A surface made of helix ends and loops poses a mixed chemical problem: a binder must cover exposed nonpolar side chains while satisfying the backbone groups and carboxylates between them, which would otherwise bond to water. The site considered here, on an acylphosphatase from Niabella, was of this kind, and the binder was a nanobody (VHH).

Target sequence: MKTKKIVITGKVQGVFFRKSAKEQADIMGILGTAENQSDGSVLIYAAGDEEPLQRFTDWCRKGPANATVTQVEVTDVPETQEYRWFEILG

Starting nanobody: EVQLVESGGGLVQTGDSLRLSCAASGSTSIFLFMAWFRQAPGKQRELVARVSILDIINYADFAKVRFTISRDTAKQTVYLQMSSLRPEDTAVYYCAVGAGDDIYWGQGTQVTVSS

The two are predicted to dock like this:
């Protein structure tokens, strides 16, 4: 199991990005969080097995139909907590 | 409406095994995952195991060795095989299913493991 910090930049708020990400995460067995940032980006912490986590990350590069994704920054981070599910934060 | 019917709980001894079952019915919704959670008195409900629609499985650390989740797609049923039970496994075990943005919960089944 690995954890990635994913920062998604572009027209990615107000387009159901976080809701769509939760659906994909639930399908792919990815746990974690998704949160809109004040700078207009979406921050995702995603935890899962390597292959499903890569598929989830690849989905984030496209996003939902109404999103325009211009940049996706992915950083491996230490696993410091056990997530119970994929949760949309505030 | 989704209805979840749990069974298989009970009182057992340290070292025993139990198999929990949960059948989901009452909706044509596609379930994105099926899961088991547990809650001991005075503690938060915690994930035990989940299986996604793609058969990707996640286990909590305490469950990885002793517990096995499985599902029967035809019956919309999820199972939890628990082995080498310990008193600290004593809890109410809840079935959960994810559909859309929602999680649906069963009423829970008590598992009590005595010394």
């Amino acid at each position: 199991m690995k954890t990635k910090k994913i920062v998604i930049t572009g027209k990615v708020q107000g387009v159901f990005f976080r809701k769509s990400a939760k659906e994909q995460a639930d399908i792919m067995g990815i746990l974690g969080t998704a949160e809109n940032q004040s700078d207009g980006s979406v921050l995702i912490y995603a935890a899962g097995d390597e292959e499903p986590l890569q598929r989830f990350t690849d989905w984030c590069r496209k996003g939902p139909a109404n999103a325009t994704v211009t940049q996706v920054e992915v950083t491996d981070v230490p696993e410091t907590q056990e997530y119970r599910w994929f949760e949309i934060l505030g | 409406e989704v209805q979840l019917v749990e069974s298989g709980g009970g009182l057992v001894q340290t070292g025993d095994s139990l198999r929990l079952s949960c059948a989901a019915s009452g909706s044509t919704s596609i379930f994105l995952f099926m899961a088991w959670f547990r809650q001991a008195p005075g503690k938060q409900r915690e994930l035990v195991a989940r299986v996604s629609i793609l058969d990707i499985i996640n286990y909590a650390d305490f469950a990885k060795v002793r517990f096995t989740i499985s599902r029967d797609t035809a019956k919309q049923t999820v199972y939890l095989q628990m082995s080498s039970l310990r008193p600290e496994d004593t809890a109410v075990y809840y079935c959960a299913v994810g559909a859309g943005d929602d999680i649906y919960w069963g009423q829970g089944t008590q598992v009590t493991v005595s010394s």

Residues were numbered sequentially along each chain, not by an antibody scheme. All structures and outcomes came from computation, and none from experiment. In the starting model, the nanobody's CDR1 and CDR2 loops gathered around target Asp26 to Gly29, while CDR3 and the framework met target Trp85. Each candidate was made from, and compared with, the best design so far, called the baseline.

## Candidate 1: Ile103Pro

Ile103 in CDR3, which rested against target Trp85, was replaced by proline. The candidate performed on a par with the baseline in silico and was not kept. Proline preserved the Trp85 contact, suggesting that either nonpolar side chain could serve. Binder Phe37 gained contact with target Arg84, while salt bridges from binder Arg50 and Asp101 to target Asp26 and Lys19, respectively, were lost.

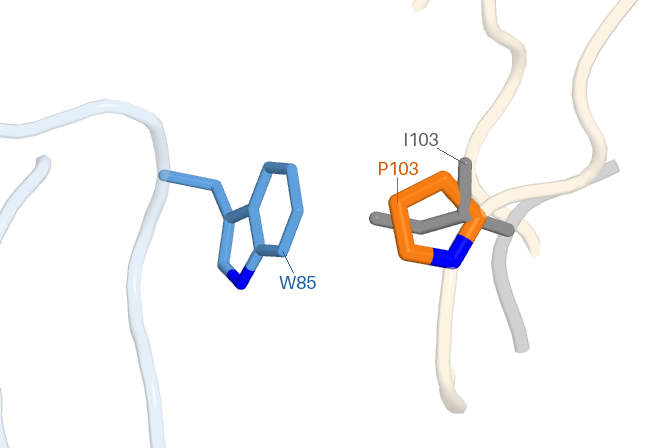
Ile103Pro beside target Trp85, with the old side chain in gray, the new one in orange and the target in blue. Dashes in these pictures mark polar contacts in a single prediction; the discussion ignores those that don't recur across predictions.

## Candidate 2: Phe33Trp and Ile103Pro

Ile103Pro, facing target Trp85, was combined with Phe33Trp in CDR1, where phenylalanine had lain against target Asp26. The pair outperformed the baseline in silico, and both mutations were carried forward. Trp33 kept the Asp26 contact and added a hydrogen bond to it, although binder Arg50 lost its bond to that residue's backbone. Since proline alone had been neutral, the gain probably came from tryptophan, whose ring NH offers a donor that phenylalanine lacks.

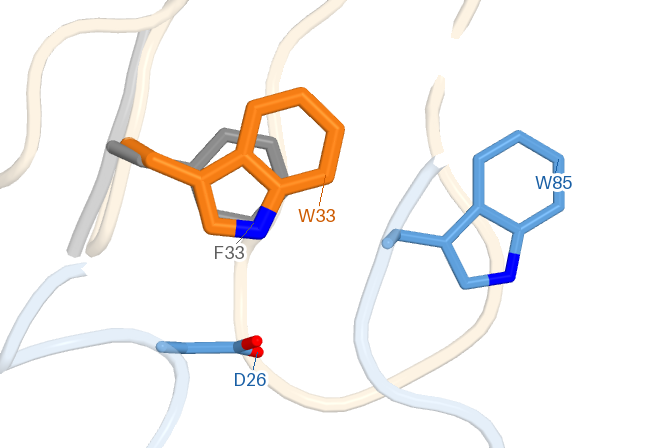
Phe33Trp with target Asp26 and Trp85.

## Candidate 3: Ser52Thr

Ser52 in CDR2, hydrogen-bonded to the backbone of target Ile27, became threonine. In silico, the result was essentially unchanged, and serine stayed. Threonine retained the bond and added packing against Ile27, while binder Ile56 lost contact with target Gly29. The extra methyl group appeared to be tolerated without net benefit in this setting.

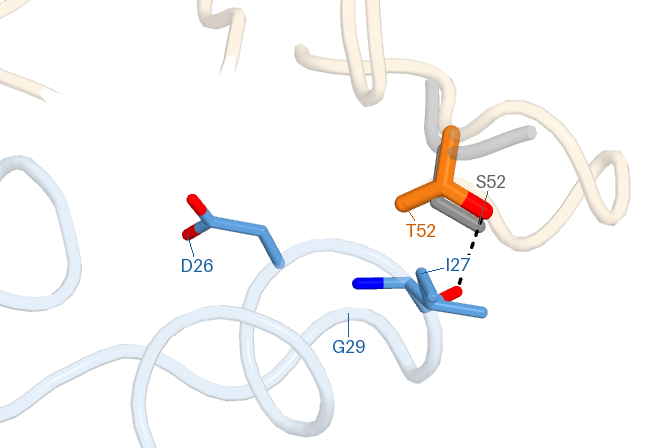
Ser52Thr with target Asp26, Ile27 and Gly29.

## Candidate 4: Asp101Trp

Tryptophan replaced CDR3 Asp101, which only grazed target Lys22. This candidate underperformed the baseline in silico. Trp101 reached target Lys19 and Ile88, so the contacts alone did not explain the decline. A large nonpolar ring may have been poorly suited to the edge of the interface.

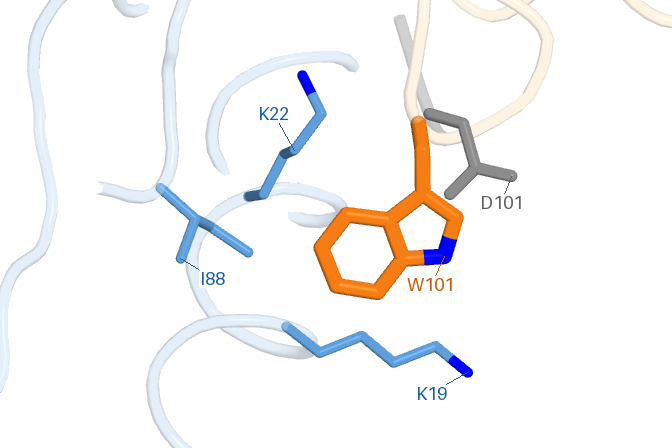
Asp101Trp with target Lys19, Lys22 and Ile88.

## Candidate 5: Ile56Asn

CDR2 Ile56, seated against target Met28, Gly29 and Pro52, was mutated to asparagine. The mutant underperformed in silico. Asn56 still touched Met28 and Pro52 and bonded to the Met28 backbone, and binder Asn58 gained contact with target Leu31. The new bond probably did not repay the cost of placing an amide against two nonpolar side chains.

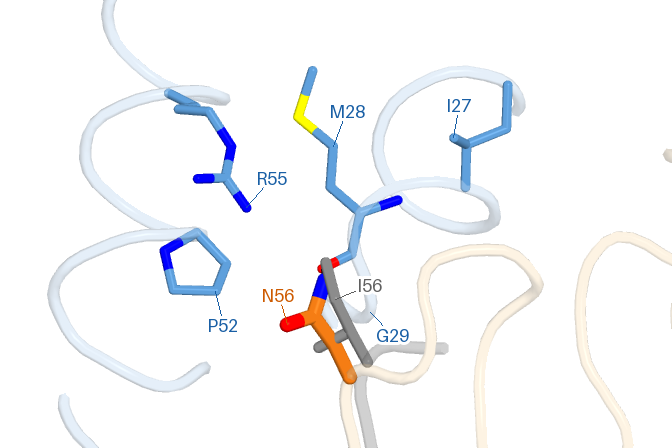
Ile56Asn near target Met28, Gly29 and Pro52.

## Candidate 6: Trp33Val

Valine took the place of Trp33, which both lay against and hydrogen-bonded to target Asp26. The candidate underperformed by a wide margin in silico. Val33 touched Asp26 and target Trp85 but could not make the bond, and binder Trp105 lost its own Trp85 contact. New packing by binder Ala35 and Ser52 did not compensate, consistent with a need for the indole's size and donor group.

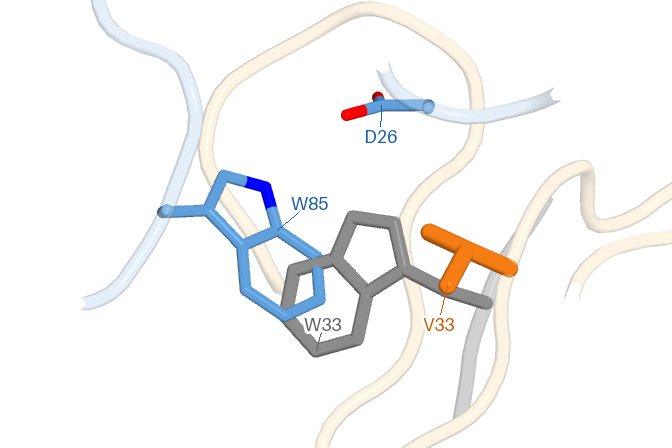
Trp33Val with target Asp26 and Trp85.

## Candidate 7: Leu54Ile and Gly100Trp

CDR2 Leu54, in contact with target Ile27, became isoleucine, and CDR3 Gly100, which brushed target Lys22 and Asp26, became tryptophan. Together they greatly underperformed the baseline in silico. Ile54 still met Ile27, and Trp100 lay against target Lys19. Altered branching or lost glycine flexibility could have been responsible, but the two effects were not separated.

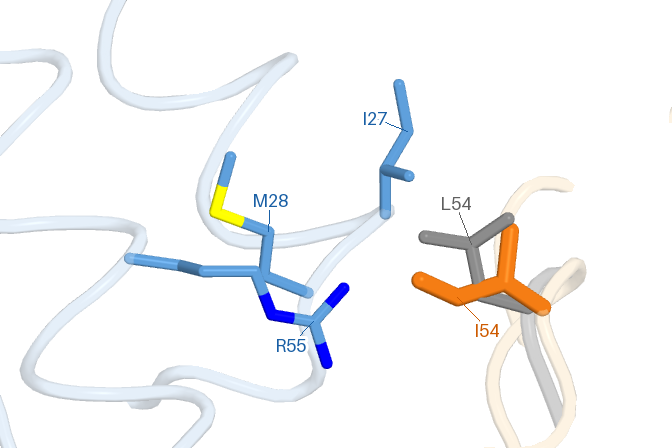
Leu54Ile with target Ile27, Met28 and Arg55.

## Candidate 8: Ile56Gly and Asp101Pro

Glycine replaced Ile56, which covered target Met28, Gly29 and Pro52, and proline replaced Asp101, at the fringe of target Lys22. In silico, this design underperformed severely. It could not be placed reliably on the target, so no new contacts were assigned. Removing a nonpolar side chain from CDR2, constraining CDR3, or both may have undermined the fit.

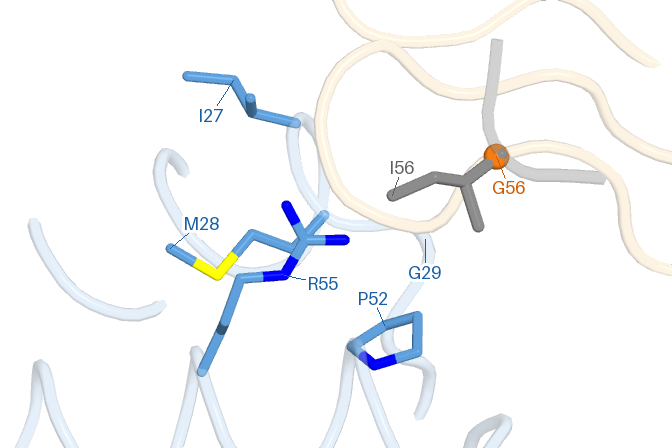
Ile56Gly, superimposed on the earlier design's pose, near target Met28, Gly29 and Pro52.

## Candidate 9: Ser52Asn

Ser52, whose partner was the backbone of target Ile27, was changed to asparagine. Marked underperformance followed in silico. Asn52 bonded to the backbones of both Asp26 and Ile27, but binder Leu32 and Ile53 lost contact with Ile27, and binder Ile56 with target Gly29. The longer side chain probably made its extra bond at the expense of the surrounding fit.

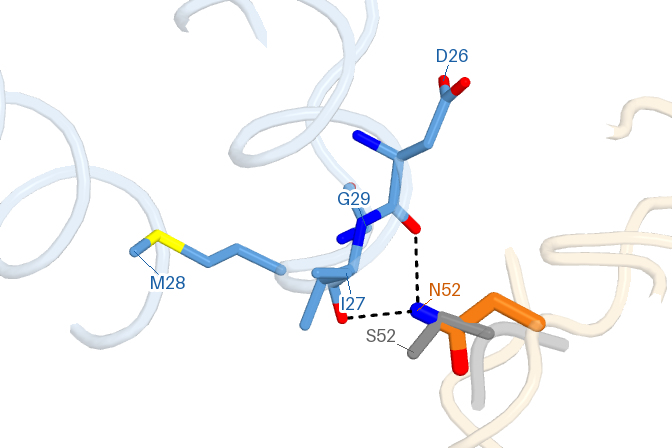
Ser52Asn with target Asp26 through Gly29.

## Candidate 10: Ser52Asn and Ile53Val

Ser52Asn was paired with Ile53Val, altering adjacent CDR2 residues that met target Ile27 through a hydrogen bond and through packing, respectively. The combination strongly underperformed the baseline in silico. Asn52 again made two backbone bonds, but Val53 found no stable contact, binder Leu32 left Ile27, and binder Ile56 left target Pro52. A smaller neighbour evidently did not rescue asparagine.

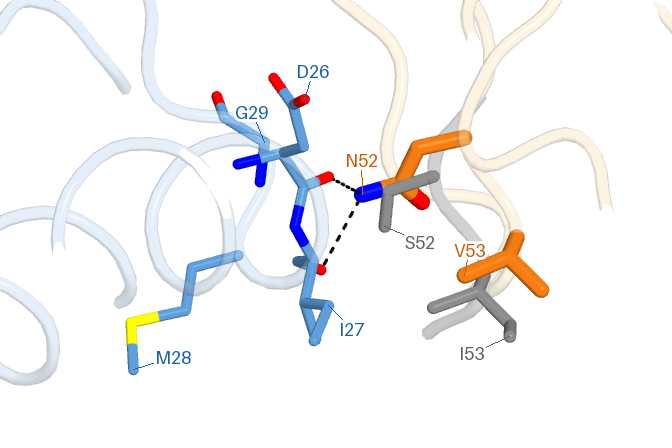
Ser52Asn and Ile53Val with target Asp26 through Gly29.

## Candidate 11: Ile56Leu

Ile56, which spanned target Met28, Gly29 and Pro52, was exchanged for its isomer leucine. The exchange underperformed heavily in silico. Leu56 retained only Met28, although binder Arg50 regained its bond to the backbone of target Asp26. Nonpolar character alone therefore seemed insufficient, and isoleucine's branching near the backbone probably fitted the Met28 and Pro52 surface better.

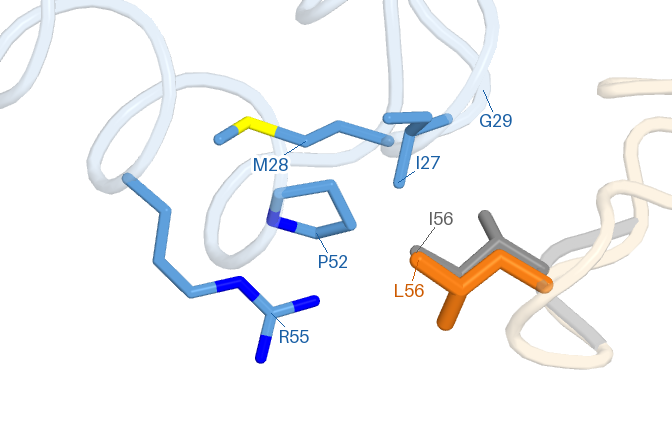
Ile56Leu near target Met28, Gly29 and Pro52.

## Candidate 12: Leu32Asn and Ile53His

CDR1 Leu32, touching target Glu23, Asp26 and Ile27, became asparagine, while Ile53, also on Ile27, became histidine. The candidate underperformed by a large margin in silico. No dependable arrangement of the complex emerged. Surrounding Ile27 with more polar groups was a plausible cause, though neither mutation could be blamed individually.

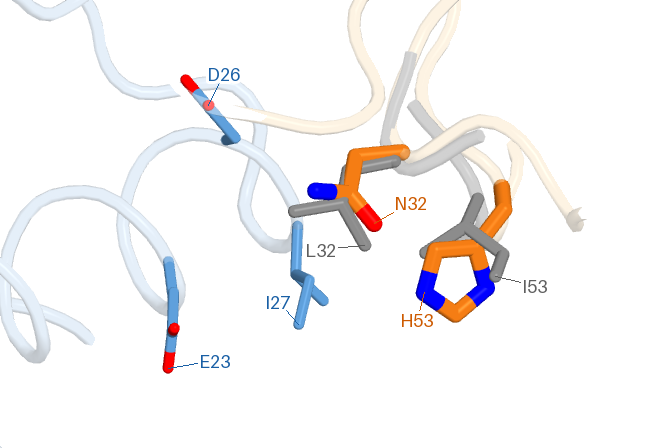
Leu32Asn and Ile53His with target Glu23, Asp26 and Ile27.

## Candidate 13: Gly100Leu

Leucine was introduced at Gly100, which made only marginal contact with target Lys22 and Asp26. It underperformed the baseline in silico. Leu100 lay against target Glu23, an unpromising partner for a hydrocarbon side chain, and may also have restricted a loop shape that glycine allowed.

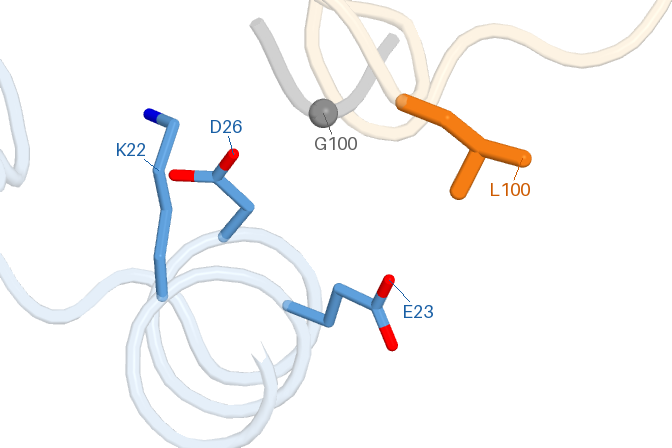
Gly100Leu with target Lys22, Glu23 and Asp26.

## Candidate 14: Arg50Asn

CDR2 Arg50, which leaned on target Leu31, was shortened to asparagine. This design outperformed the baseline in silico and replaced it. Asn50 scarcely reached Leu31, and binder Ile56 lost contact with target Gly29, so the contacts offered no clear explanation. Removing a long, charged side chain may have relieved crowding or the cost of shedding its water.

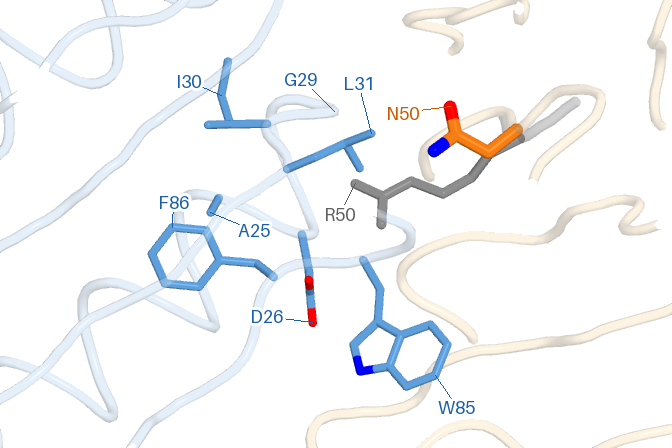
Arg50Asn near target Asp26, Gly29, Leu31 and Trp85.

## Candidate 15: Leu32Tyr

Leu32, which in this baseline rested only on target Asp26, became tyrosine. The two designs were comparable in silico, and leucine was retained. Tyr32 touched target Glu23, Asp26 and Ile27 and hydrogen-bonded to Glu23. These additions brought no evident advantage, perhaps because water served that carboxylate equally well.

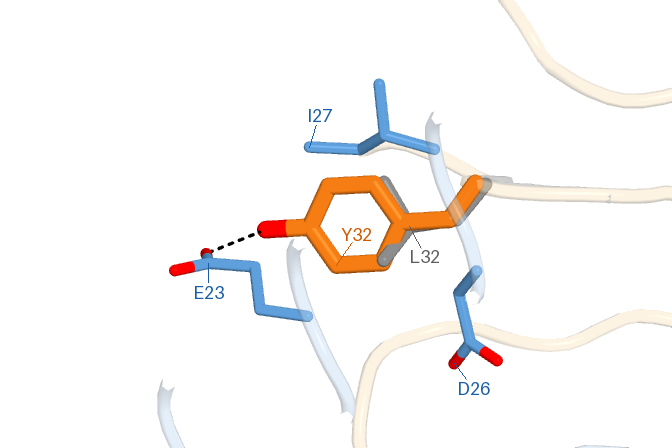
Leu32Tyr with target Glu23, Asp26 and Ile27.

## Candidate 16: Asn58Tyr

Tyrosine replaced CDR2 Asn58, which touched target Met1 and bonded to the backbone of target Gly29. In silico, the mutant underperformed. Tyr58 lay against Met1 and target Leu31, and binder Leu32 regained target Glu23, but the backbone bond disappeared. That directed bond was probably worth more than the added packing.

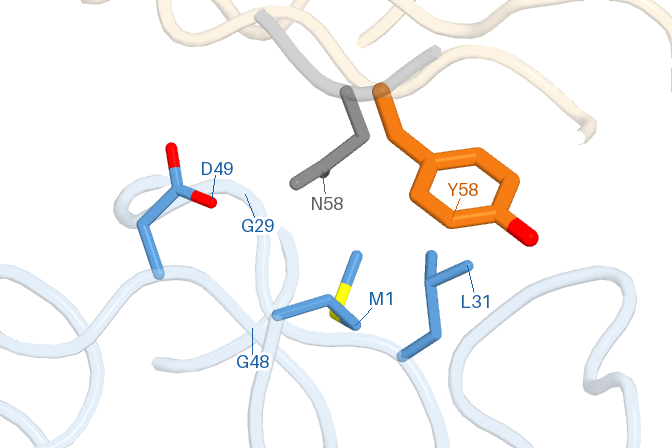
Asn58Tyr near target Met1, Gly29 and Leu31.

## Candidate 17: Gly100Leu

Gly100, still skirting target Lys22 and Asp26, was again mutated to leucine, now with Asn50 present. It underperformed once more in silico. Leu100 met target Glu23 as before, suggesting a local mismatch that did not depend on binder position 50.

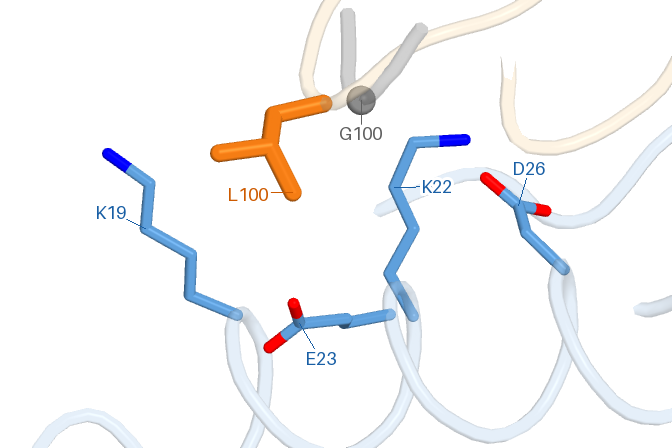
Gly100Leu with target Lys19, Lys22, Glu23 and Asp26.

## Candidate 18: Ser52Thr

Ser52, still bonded to the backbone of target Ile27, was changed to threonine in the baseline carrying Asn50. The candidate outperformed that baseline in silico and was adopted. Thr52 kept the bond and nestled against both Ile27 and target Met28, while binder Phe37 gained target Leu31. Because the same mutation had been neutral alongside Arg50, the smaller Asn50 may have let the loop settle where the methyl group was useful.

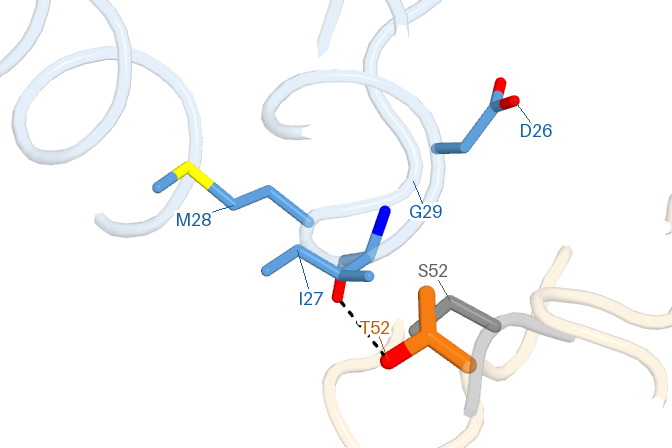
Ser52Thr with target Asp26 through Gly29.

## The resulting design

Candidate 18 was the best overall. It carried Phe33Trp, Arg50Asn, Ser52Thr and Ile103Pro, far outperformed the starting nanobody in silico, and had a confidently predicted interface.

Final nanobody: EVQLVESGGGLVQTGDSLRLSCAASGSTSIFLWMAWFRQAPGKQRELVANVTILDIINYADFAKVRFTISRDTAKQTVYLQMSSLRPEDTAVYYCAVGAGDDPYWGQGTQVTVSS

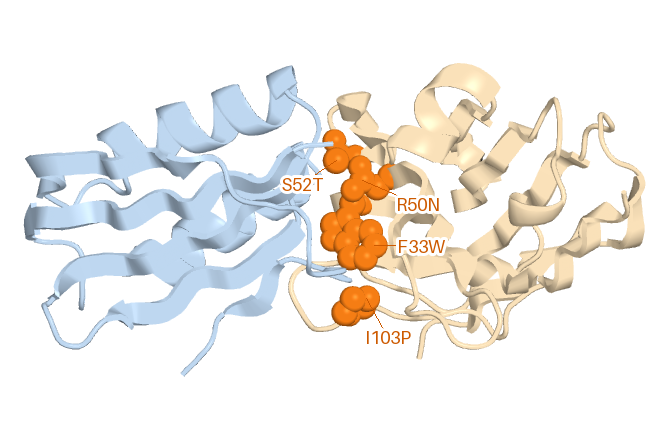
The whole final complex, with the target in pale blue, the binder in pale orange and side chains that differ from the start as orange spheres.

## What the predictions favored

The predictions favored a close fit around target Asp26 to Gly29. Binder position 33 did best with tryptophan, which both covered Asp26 and hydrogen-bonded to it. Compact polar residues served the target backbone: in the final model, binder Thr52 bonded to Ile27, Asn50 to Gly29, and Asn58 to Met28, Gly29 and Asp49. Nonpolar residues surrounded these bonds, with binder Ile53 and Leu54 on target Ile27, and Ile56 on target Met28 and Pro52.

Farther out, framework Phe37 and Trp105 met target Arg84, and binder Lys64 formed a salt bridge with target Asp49, although none of these was varied. Binder position 103 accepted isoleucine or proline against target Trp85, and position 32 accepted leucine or tyrosine.

The predictions disfavored valine at binder position 33, asparagine at 52, a polar or differently branched residue at 56, tyrosine at 58, and bulky nonpolar residues at 100 or 101. Extra contacts alone were a poor guide, and the favored side chains were those that matched the target's polar groups while preserving the packing on Ile27, Met28 and Pro52.